# Nanobody edits against a Moraxella CdiI immunity protein

The target is a CdiI immunity protein domain-containing protein from Moraxella.

Target sequence: MKKISRNHLEKLYDLETILSYLNPDIISDDVYDKLVHLSFDDYDRIIDIAYANHFESLDDINKNAFKKIINQSLNELSDEDIDYIFQSTTYFPMENSENHQFVKNLLLTIKDRFDWI

Starting nanobody, numbered sequentially along the chain: QVKLEESGGGSVQTGGSLRLTCAASGRGVGSLPMGWFRQAPGKEREFVSGIIWSGETLGYADSVKGRFTISRDNAKNTVDLQMNSLKPEDTAIYYCAAKRGLRGWESPEGYNYWGQGTQVTVSS

In silico complex, binder last:
């Protein structure tokens, strides 16, 4: 069976990092309680709750890192990669199989809201 | 909840083979990175091999490379460890584990779900 390449593995790690803000095993109970009441298409409120405070306080090194991660994930990962990384953790209780569409829309909305991306 | 059950352990002579199977059940289990760990008496639990959802391997411990093969069947929700050319040093309790997320796959502390373990004993 083929071993995953180091470069591909690092891109998956990078996506995992940005999606960890939605992981109920990582986020605080307060953040989780706010998120579970949202519609899955309410990207602006999801970003307000899960991302905005941290992203507003980032130093330049971390801004550059997240800029790279978001653009890399949108441009270089397949829909299948995105689906499996999302599914490998417990995110929102989603019933549909269009996880990559949710993730792409979320990342595009983040990119639109933060001008340094 | 994810549940993991190992089977296939037992006793074998040096040079023999065993195949361990981890049966996994629960929501989303087919998407989880999974691995095999082992713990010999008086030693810490150590990584043996890992595998992701695509069936691509994350790697093997140096001590088992070329002798052990990990594989995954997402239709059956099983992860197998084929162990060939067994040595007395392979004697241990073998544990199946699964983790949320991908990072930290070499460390037992990064894994969220564990089986109860299956004993492998390799005699001289």
């Amino acid at each position: 069976m083929k071993k995953i390449s180091r470069n591909h593995l690092e891109k998956l790690y990078d996506l995992e990092t940005i999606l960890s803000y939605l992981n109920p095993d990582i986020i605080s109970d307060d953040v989780y309680d706010k998120l579970v009441h949202l519609s899955f298409d309410d990207y602006d409120r999801i970003i307000d709750i899960a991302y905005a405070n941290h992203f507003e306080s980032l130093d330049d090194i971390n801004k550059n890192a997240f800029k790279k991660i978001i653009n890399q994930s949108l441009n270089e990962l397949s829909d299948e990669d995105i689906d499996y990384i999302f599914q490998s953790t417990t995110y929102f209780p989603m019933e549909n199989s269009e996880n990559h569409q949710f993730v792409k829309n979320l990342l595009l909305t983040i990119k639109d809201r933060f001008d340094w991306i | 909840q994810v549940k993991l059950e190992e089977s296939g352990g037992g006793s074998v002579q040096t040079g023999g083979s065993l195949r361990l199977t981890c049966a996994a059940s629960g929501r989303g289990v087919g998407s989880l990175p999974m691995g095999w760990f082992r713990q010999a008496p008086g030693k810490e639990r150590e990584f043996v091999s890992g595998i992701i959802w695509s069936g691509e391997t994350l790697g093997y411990a140096d001590s088992v490379k070329g002798r052990f093969t990990i594989s995954r069947d997402n239709a059956k929700n099983t992860v197998d460890l084929q162990m060939n050319s067994l040595k007395p040093e392979d004697t241990a309790i073998y544990y199946c584990a699964a983790k949320r997320g991908l990072r930290g796959w070499e460390s037992p502390e990064g894994y969220n779900y564990w089986g109860q373990g299956t004993q492998v004993t390799v005699s001289s």

Every structure and outcome described here is computed, and none comes from a binding measurement.

## 1. p.Gly55Trp

The first mutant carries p.Gly55Trp in CDR2, and predicted affinity decreases sharply. In the parent, here the starting nanobody, Gly55 has no stable contact with the target, and with tryptophan the complex cannot be modelled reliably. Glycine takes up little room and permits backbone angles that other residues resist, so a side chain may crowd the interface or distort the loop. The parent is kept.

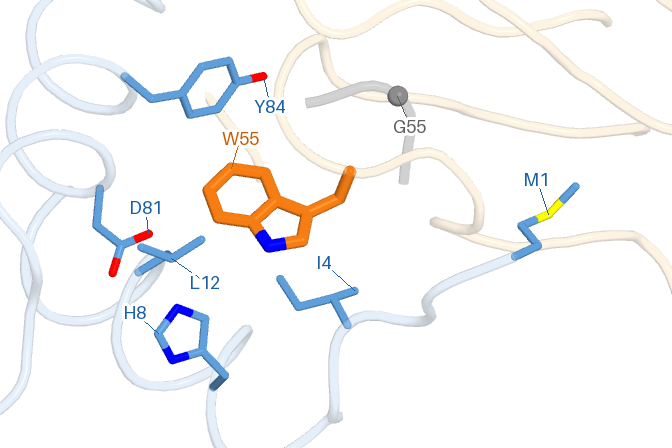
The p.Gly55Trp site with target Met1, Ile4 and Tyr84, showing the old residue in gray, the new side chain in orange and target residues in blue. Each close-up shows one of several predicted models, with close polar atoms joined by dashes; only those that persist from model to model count as bonds in the text.

## 2. p.Ser31Thr and p.Leu102Tyr

Combining p.Ser31Thr in CDR1 with p.Leu102Tyr in CDR3 brings a large decrease in predicted affinity. The parent's Ser31 rests against target Tyr84 and Gln87 and hydrogen-bonds to the latter. Its Leu102 nestles among the helical target residues Leu9, Leu12, Tyr13 and Ile85, with a backbone hydrogen bond to Glu16.

The mutant has no dependable binding orientation. Tyrosine may be too long and polar for the hydrophobic patch, or threonine's extra methyl may intrude near target Tyr84. The two effects cannot be separated, and neither edit is retained.

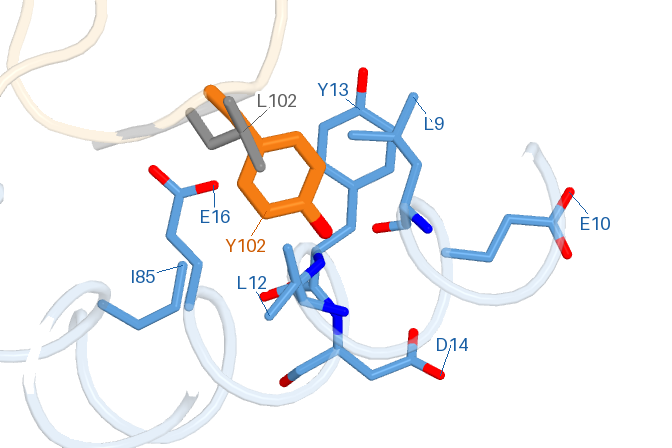
The p.Leu102Tyr edit overlaid on the parent's pose, with target Leu9, Leu12, Tyr13 and Ile85.

## 3. p.Arg103Gly

With p.Arg103Gly in CDR3, predicted affinity decreases steeply. The parent's Arg103 lies along target Tyr13 and hydrogen-bonds to that residue's backbone and to Thr17, while its own backbone bonds to target Glu16. Glycine removes the whole side chain and its positive charge and may also loosen the loop, which could explain why the mutant's placement is uncertain. The edit is dropped.

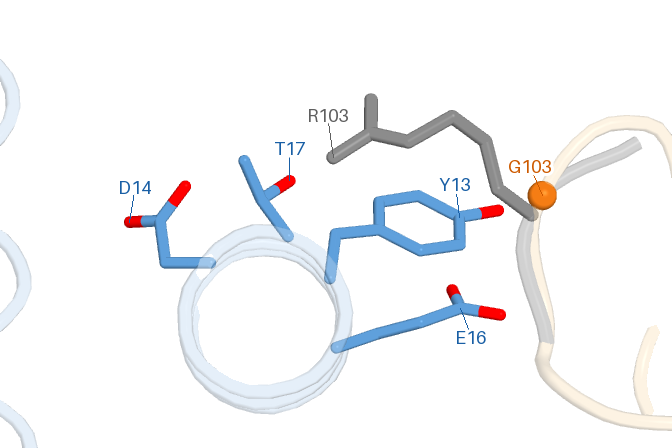
The p.Arg103Gly edit overlaid on the parent's pose, with target Tyr13, Glu16 and Thr17.

## 4. p.Arg103Phe

At the same position, p.Arg103Phe decreases predicted affinity by a wide margin, and no credible complex emerges. A phenyl ring could in principle lie against target Tyr13, but it offers no side-chain hydrogen bonds and no charge to complement the nearby target Asp14 and Glu16. Bulk alone appears insufficient, and the parent stands.

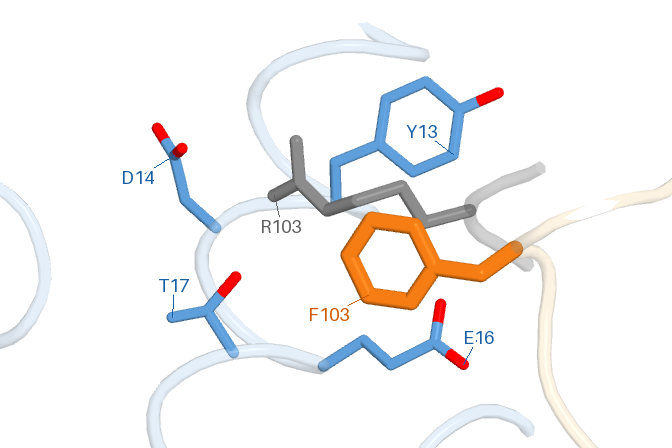
The p.Arg103Phe site with target Tyr13, Asp14, Glu16 and Thr17.

## 5. p.Gly101Asn

The CDR3 edit p.Gly101Asn produces a large decrease in predicted affinity. The parent's Gly101 forms a backbone-to-backbone hydrogen bond with target Ser88, whereas the mutant cannot be positioned with confidence. Asparagine's short polar side chain may lack suitable partners here, although the contacts do not establish a cause. The edit is discarded.

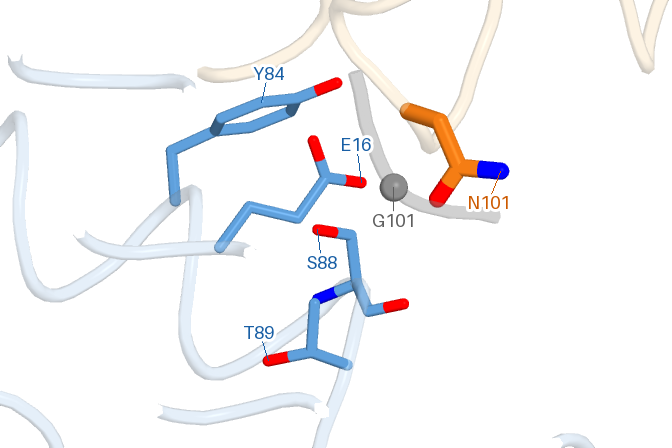
The p.Gly101Asn site with target Glu16, Tyr84, Ser88 and Thr89.

## 6. p.Arg103Asn

This mutant carries p.Arg103Asn in CDR3, and its predicted affinity decreases greatly. Its binding geometry is unresolved. Asparagine can donate hydrogen bonds, but it is neutral and probably too short to lie along target Tyr13 and engage Thr17 as arginine does. The parent keeps Arg103.

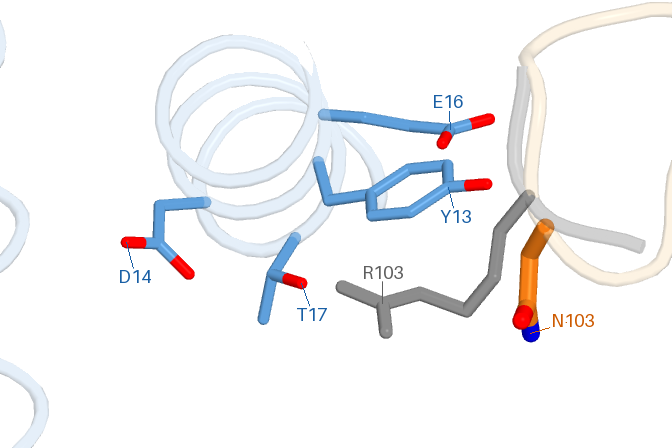
The p.Arg103Asn edit overlaid on the parent's pose, with target Tyr13, Glu16 and Thr17.

## 7. p.Glu56Gln and p.Trp105Arg

Together, p.Glu56Gln in CDR2 and p.Trp105Arg in CDR3 decrease predicted affinity substantially. The parent's Glu56 leans on Lys2 and Ile4 in the target's N-terminal segment, and its Trp105 both touches and hydrogen-bonds to target Tyr13.

No trustworthy arrangement is found for the mutant. Glutamine removes a negative charge beside a lysine-bearing stretch, while arginine replaces an aromatic surface with a flexible cation. Either or both could be responsible, and neither is carried forward.

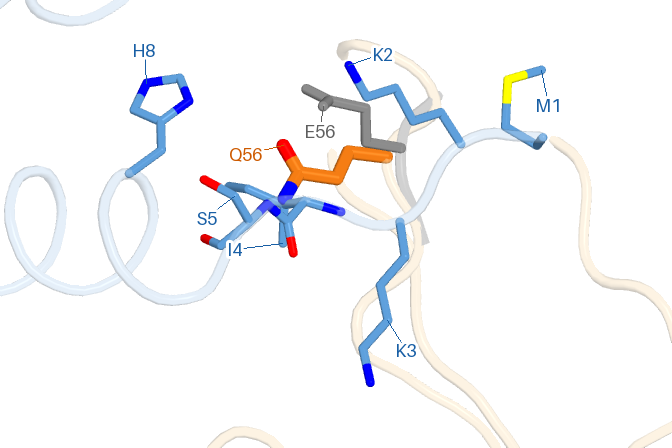
The p.Glu56Gln edit overlaid on the parent's pose, with target Lys2, Lys3 and Ile4.

## 8. p.Leu58Lys

When p.Leu58Lys is introduced in CDR2, predicted affinity decreases markedly. The parent's Leu58 only grazes target Lys3, Ile4 and Leu9, yet the mutant has no well-defined docking position. Such light contacts do not account for so large an effect, though a positive charge may sit poorly beside two hydrophobic residues and a lysine. Leucine is retained.

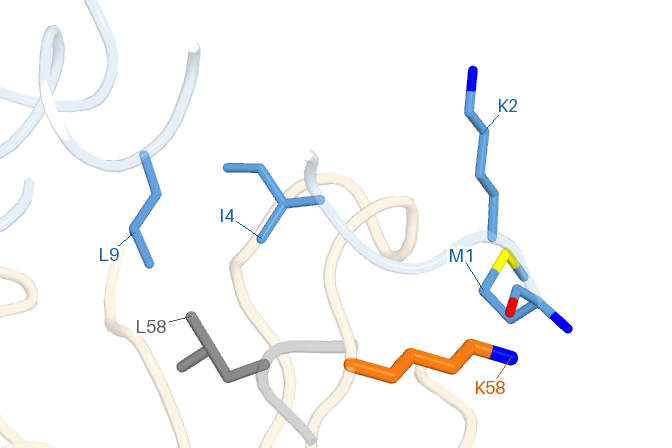
The p.Leu58Lys edit overlaid on the parent's pose, with target Lys2, Ile4 and Leu9.

## 9. p.Arg103Pro

For p.Arg103Pro in CDR3, the decrease in predicted affinity is large, and the model of the complex is unreliable. Proline lacks the length and charge that arginine presents to target Tyr13 and Thr17. It also has no backbone NH and restricts the chain where the parent's backbone bonds to target Glu16, which may add to the cost. The parent is unchanged.

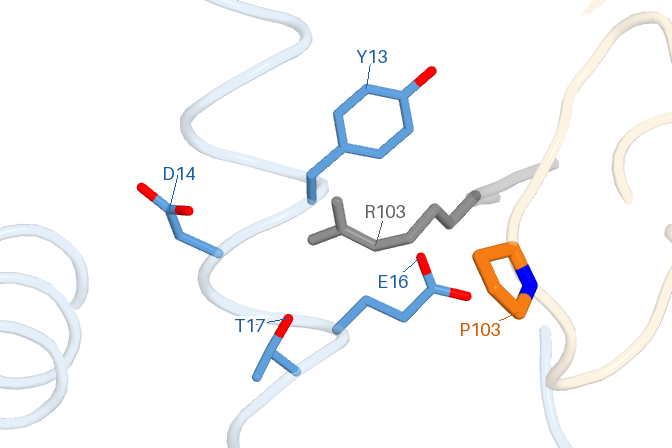
The p.Arg103Pro edit overlaid on the parent's pose, with target Tyr13, Glu16 and Thr17.

## 10. p.Arg100Pro

The edit p.Arg100Pro, earlier in CDR3, strongly decreases predicted affinity. The parent's Arg100 forms a salt bridge with Asp25 in a target loop. Pro100 loses this bridge and merely brushes target Ser88 and Thr89. The missing charge is a plausible cause, as is a stiffer backbone just ahead of the binder's contact residues 101 to 103. The edit is not kept.

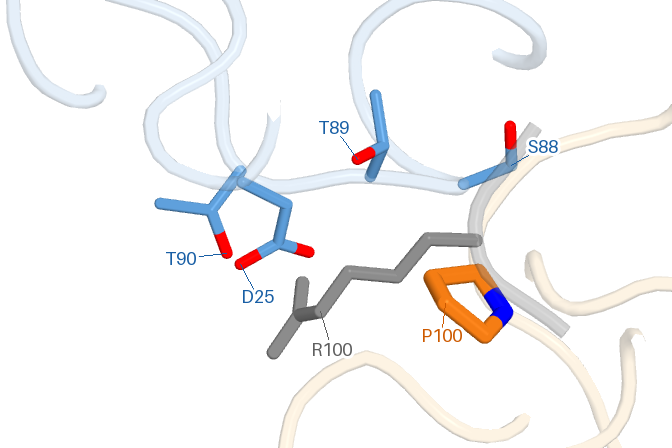
The p.Arg100Pro site with target Asp25, Ser88 and Thr89.

## 11. p.Trp105Phe

With p.Trp105Phe in CDR3, predicted affinity is essentially unchanged. Phenylalanine gives up tryptophan's hydrogen bond and close contact with target Tyr13 and makes only glancing contact with Leu9 and Tyr13. This suggests that the hydrogen bond is dispensable and that a smaller aromatic ring can suffice. With no clear gain, the parent keeps Trp105.

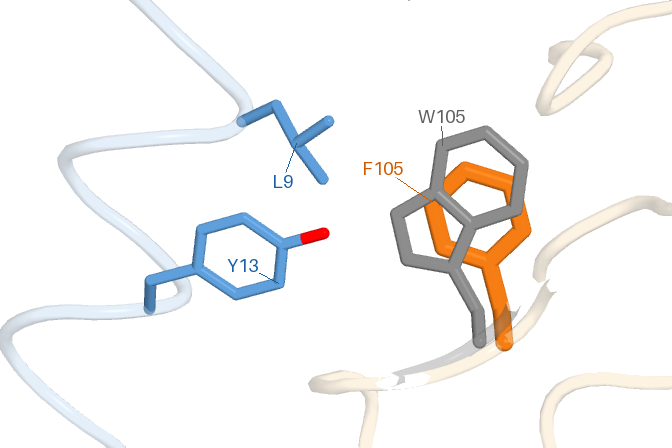
The p.Trp105Phe site with target Leu9 and Tyr13.

## 12. p.Arg103Lys

The CDR3 edit p.Arg103Lys leaves predicted affinity about level with the parent's. Lys103 still lies against target Tyr13, hydrogen-bonds to Thr17 and bonds through its backbone to Glu16. It loses arginine's bond to the Tyr13 backbone but gains packing against Glu16.

Read alongside the glycine, phenylalanine, asparagine and proline mutants, this suggests that the position needs a long, flexible, positively charged side chain. Arginine stays in the parent.

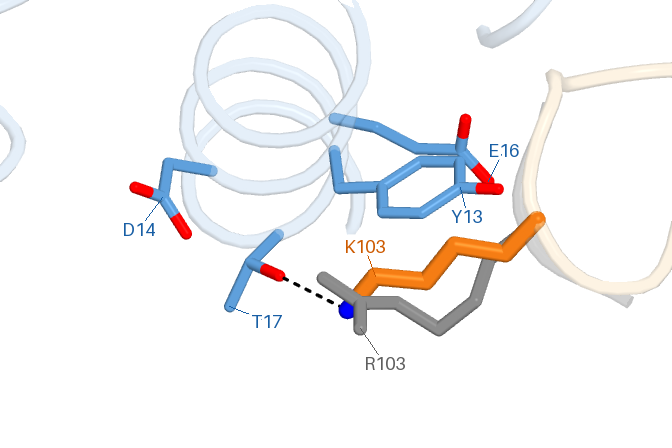
The p.Arg103Lys site with target Tyr13, Asp14, Glu16 and Thr17.

## 13. p.Thr57Asn and p.Gly101Leu

Pairing p.Thr57Asn in CDR2 with p.Gly101Leu in CDR3 increases predicted affinity. Asn57 preserves threonine's backbone-to-backbone hydrogen bonds with target Lys2 and Ile4 and its contact with Lys3, and adds a hydrogen bond to the backbone of Met1. Leu101 gives up glycine's bond to target Ser88 and rests against Glu16 instead. The backbone of binder Arg100 now bonds to Ser88, while binder Ser31 and Leu32 lose their packing against target Gln87 and Ser88, respectively.

Position 101 can therefore hold a side chain in this setting, and nonpolar leucine may suit it better than asparagine. Neither edit is tested alone, so the gain belongs to the pair. This mutant becomes the parent.

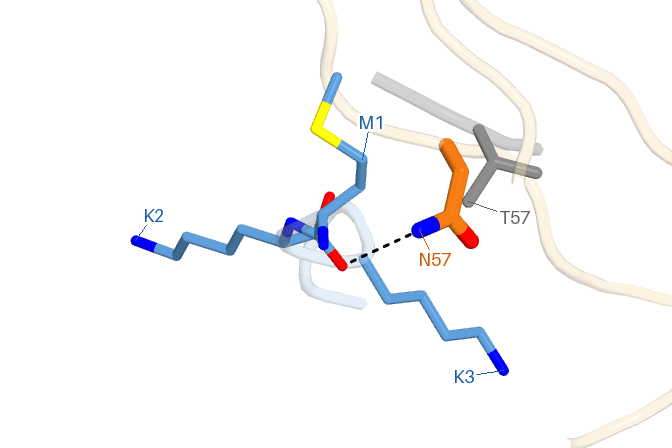
The p.Thr57Asn site with target Met1, Lys2 and Lys3.

## 14. p.Gly55Ala

Adding p.Gly55Ala in CDR2 decreases predicted affinity sharply. In the current parent, Gly55 only skims target Met1 and Lys2, but with alanine the complex can no longer be placed reliably. A single methyl group thus gives the same kind of result as tryptophan, suggesting that the loop needs glycine's backbone freedom or has no spare room. The edit is dropped.

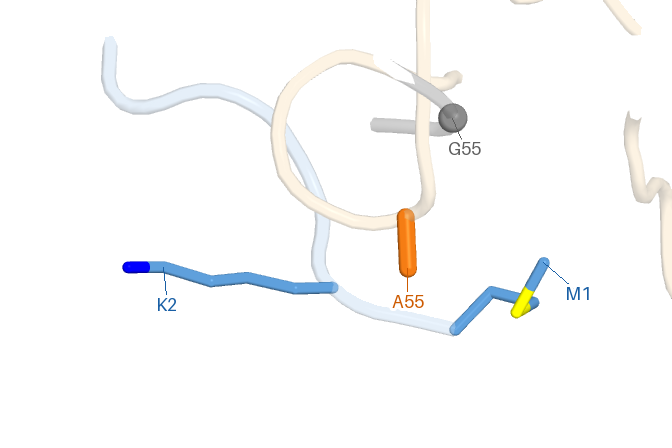
The p.Gly55Ala edit overlaid on the parent's pose, with target Met1 and Lys2.

## 15. p.Arg100Lys

With p.Arg100Lys in CDR3, predicted affinity increases. In the current parent, Arg100 bonds through its backbone to target Ser88 but no longer shows the salt bridge to Asp25. Lys100 makes both interactions. Binder Ser31 and Leu32 also regain their packing against target Gln87 and Ser88, and binder Trp105 now lies against target Leu9.

The slimmer lysine may reach Asp25 more easily from the edited loop, letting the rest of the interface settle. The edit is carried forward.

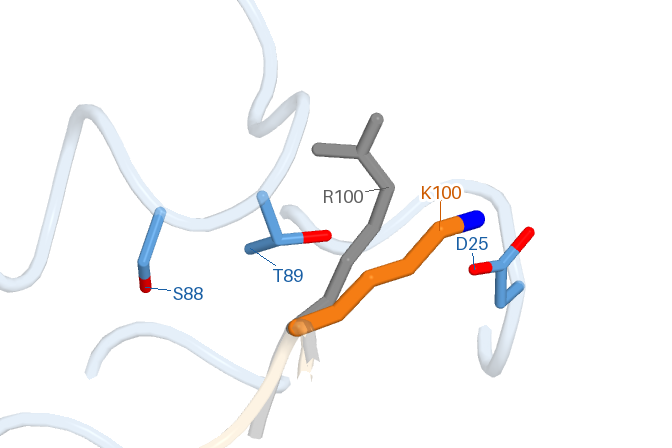
The p.Arg100Lys site with target Asp25, Ser88 and Thr89.

## The resulting design

Mutant 15 is the best design overall, carrying p.Thr57Asn, p.Arg100Lys and p.Gly101Leu. Its predicted affinity exceeds that of the starting nanobody, and its interface is modelled with moderate confidence.

Final sequence: QVKLEESGGGSVQTGGSLRLTCAASGRGVGSLPMGWFRQAPGKEREFVSGIIWSGENLGYADSVKGRFTISRDNAKNTVDLQMNSLKPEDTAIYYCAAKKLLRGWESPEGYNYWGQGTQVTVSS

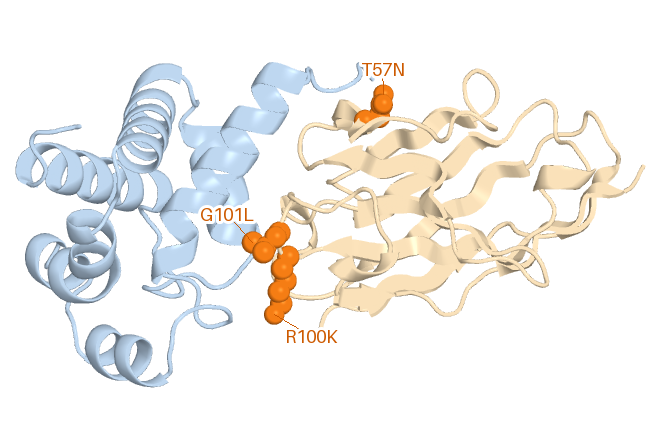
The whole final complex, with the target in pale blue, the binder in pale orange and the side chains that differ from the start as orange spheres.

## What the predictions favor against this target

The predictions favor a CDR3 that combines hydrophobic contact with positive charge. Binder Leu102 covers target Leu9, Leu12 and Tyr13, and position 105 accepts tryptophan or phenylalanine beside it. Position 103 calls for arginine or lysine along target Tyr13 and Thr17. Lysine at 100 pairs with target Asp25 and is preferred to arginine once Asn57 and Leu101, supported only as a pair, are present.

In CDR2, the models favor backbone pairing between position 57 and target Lys2 and Ile4, with glycine at 55 and leucine at 58. Binder Ser31, Leu32 and Trp53 cover the target helix bearing Tyr84 to Ser88, and binder Arg27 forms a salt bridge with target Glu95, though none of these four is tested alone.

The predictions argue against even a small side chain at 55, lysine at 58, proline at 100, asparagine at 101 and uncharged residues at 103. They also disfavor p.Ser31Thr with p.Leu102Tyr and p.Glu56Gln with p.Trp105Arg, without showing which edit in each pair is responsible.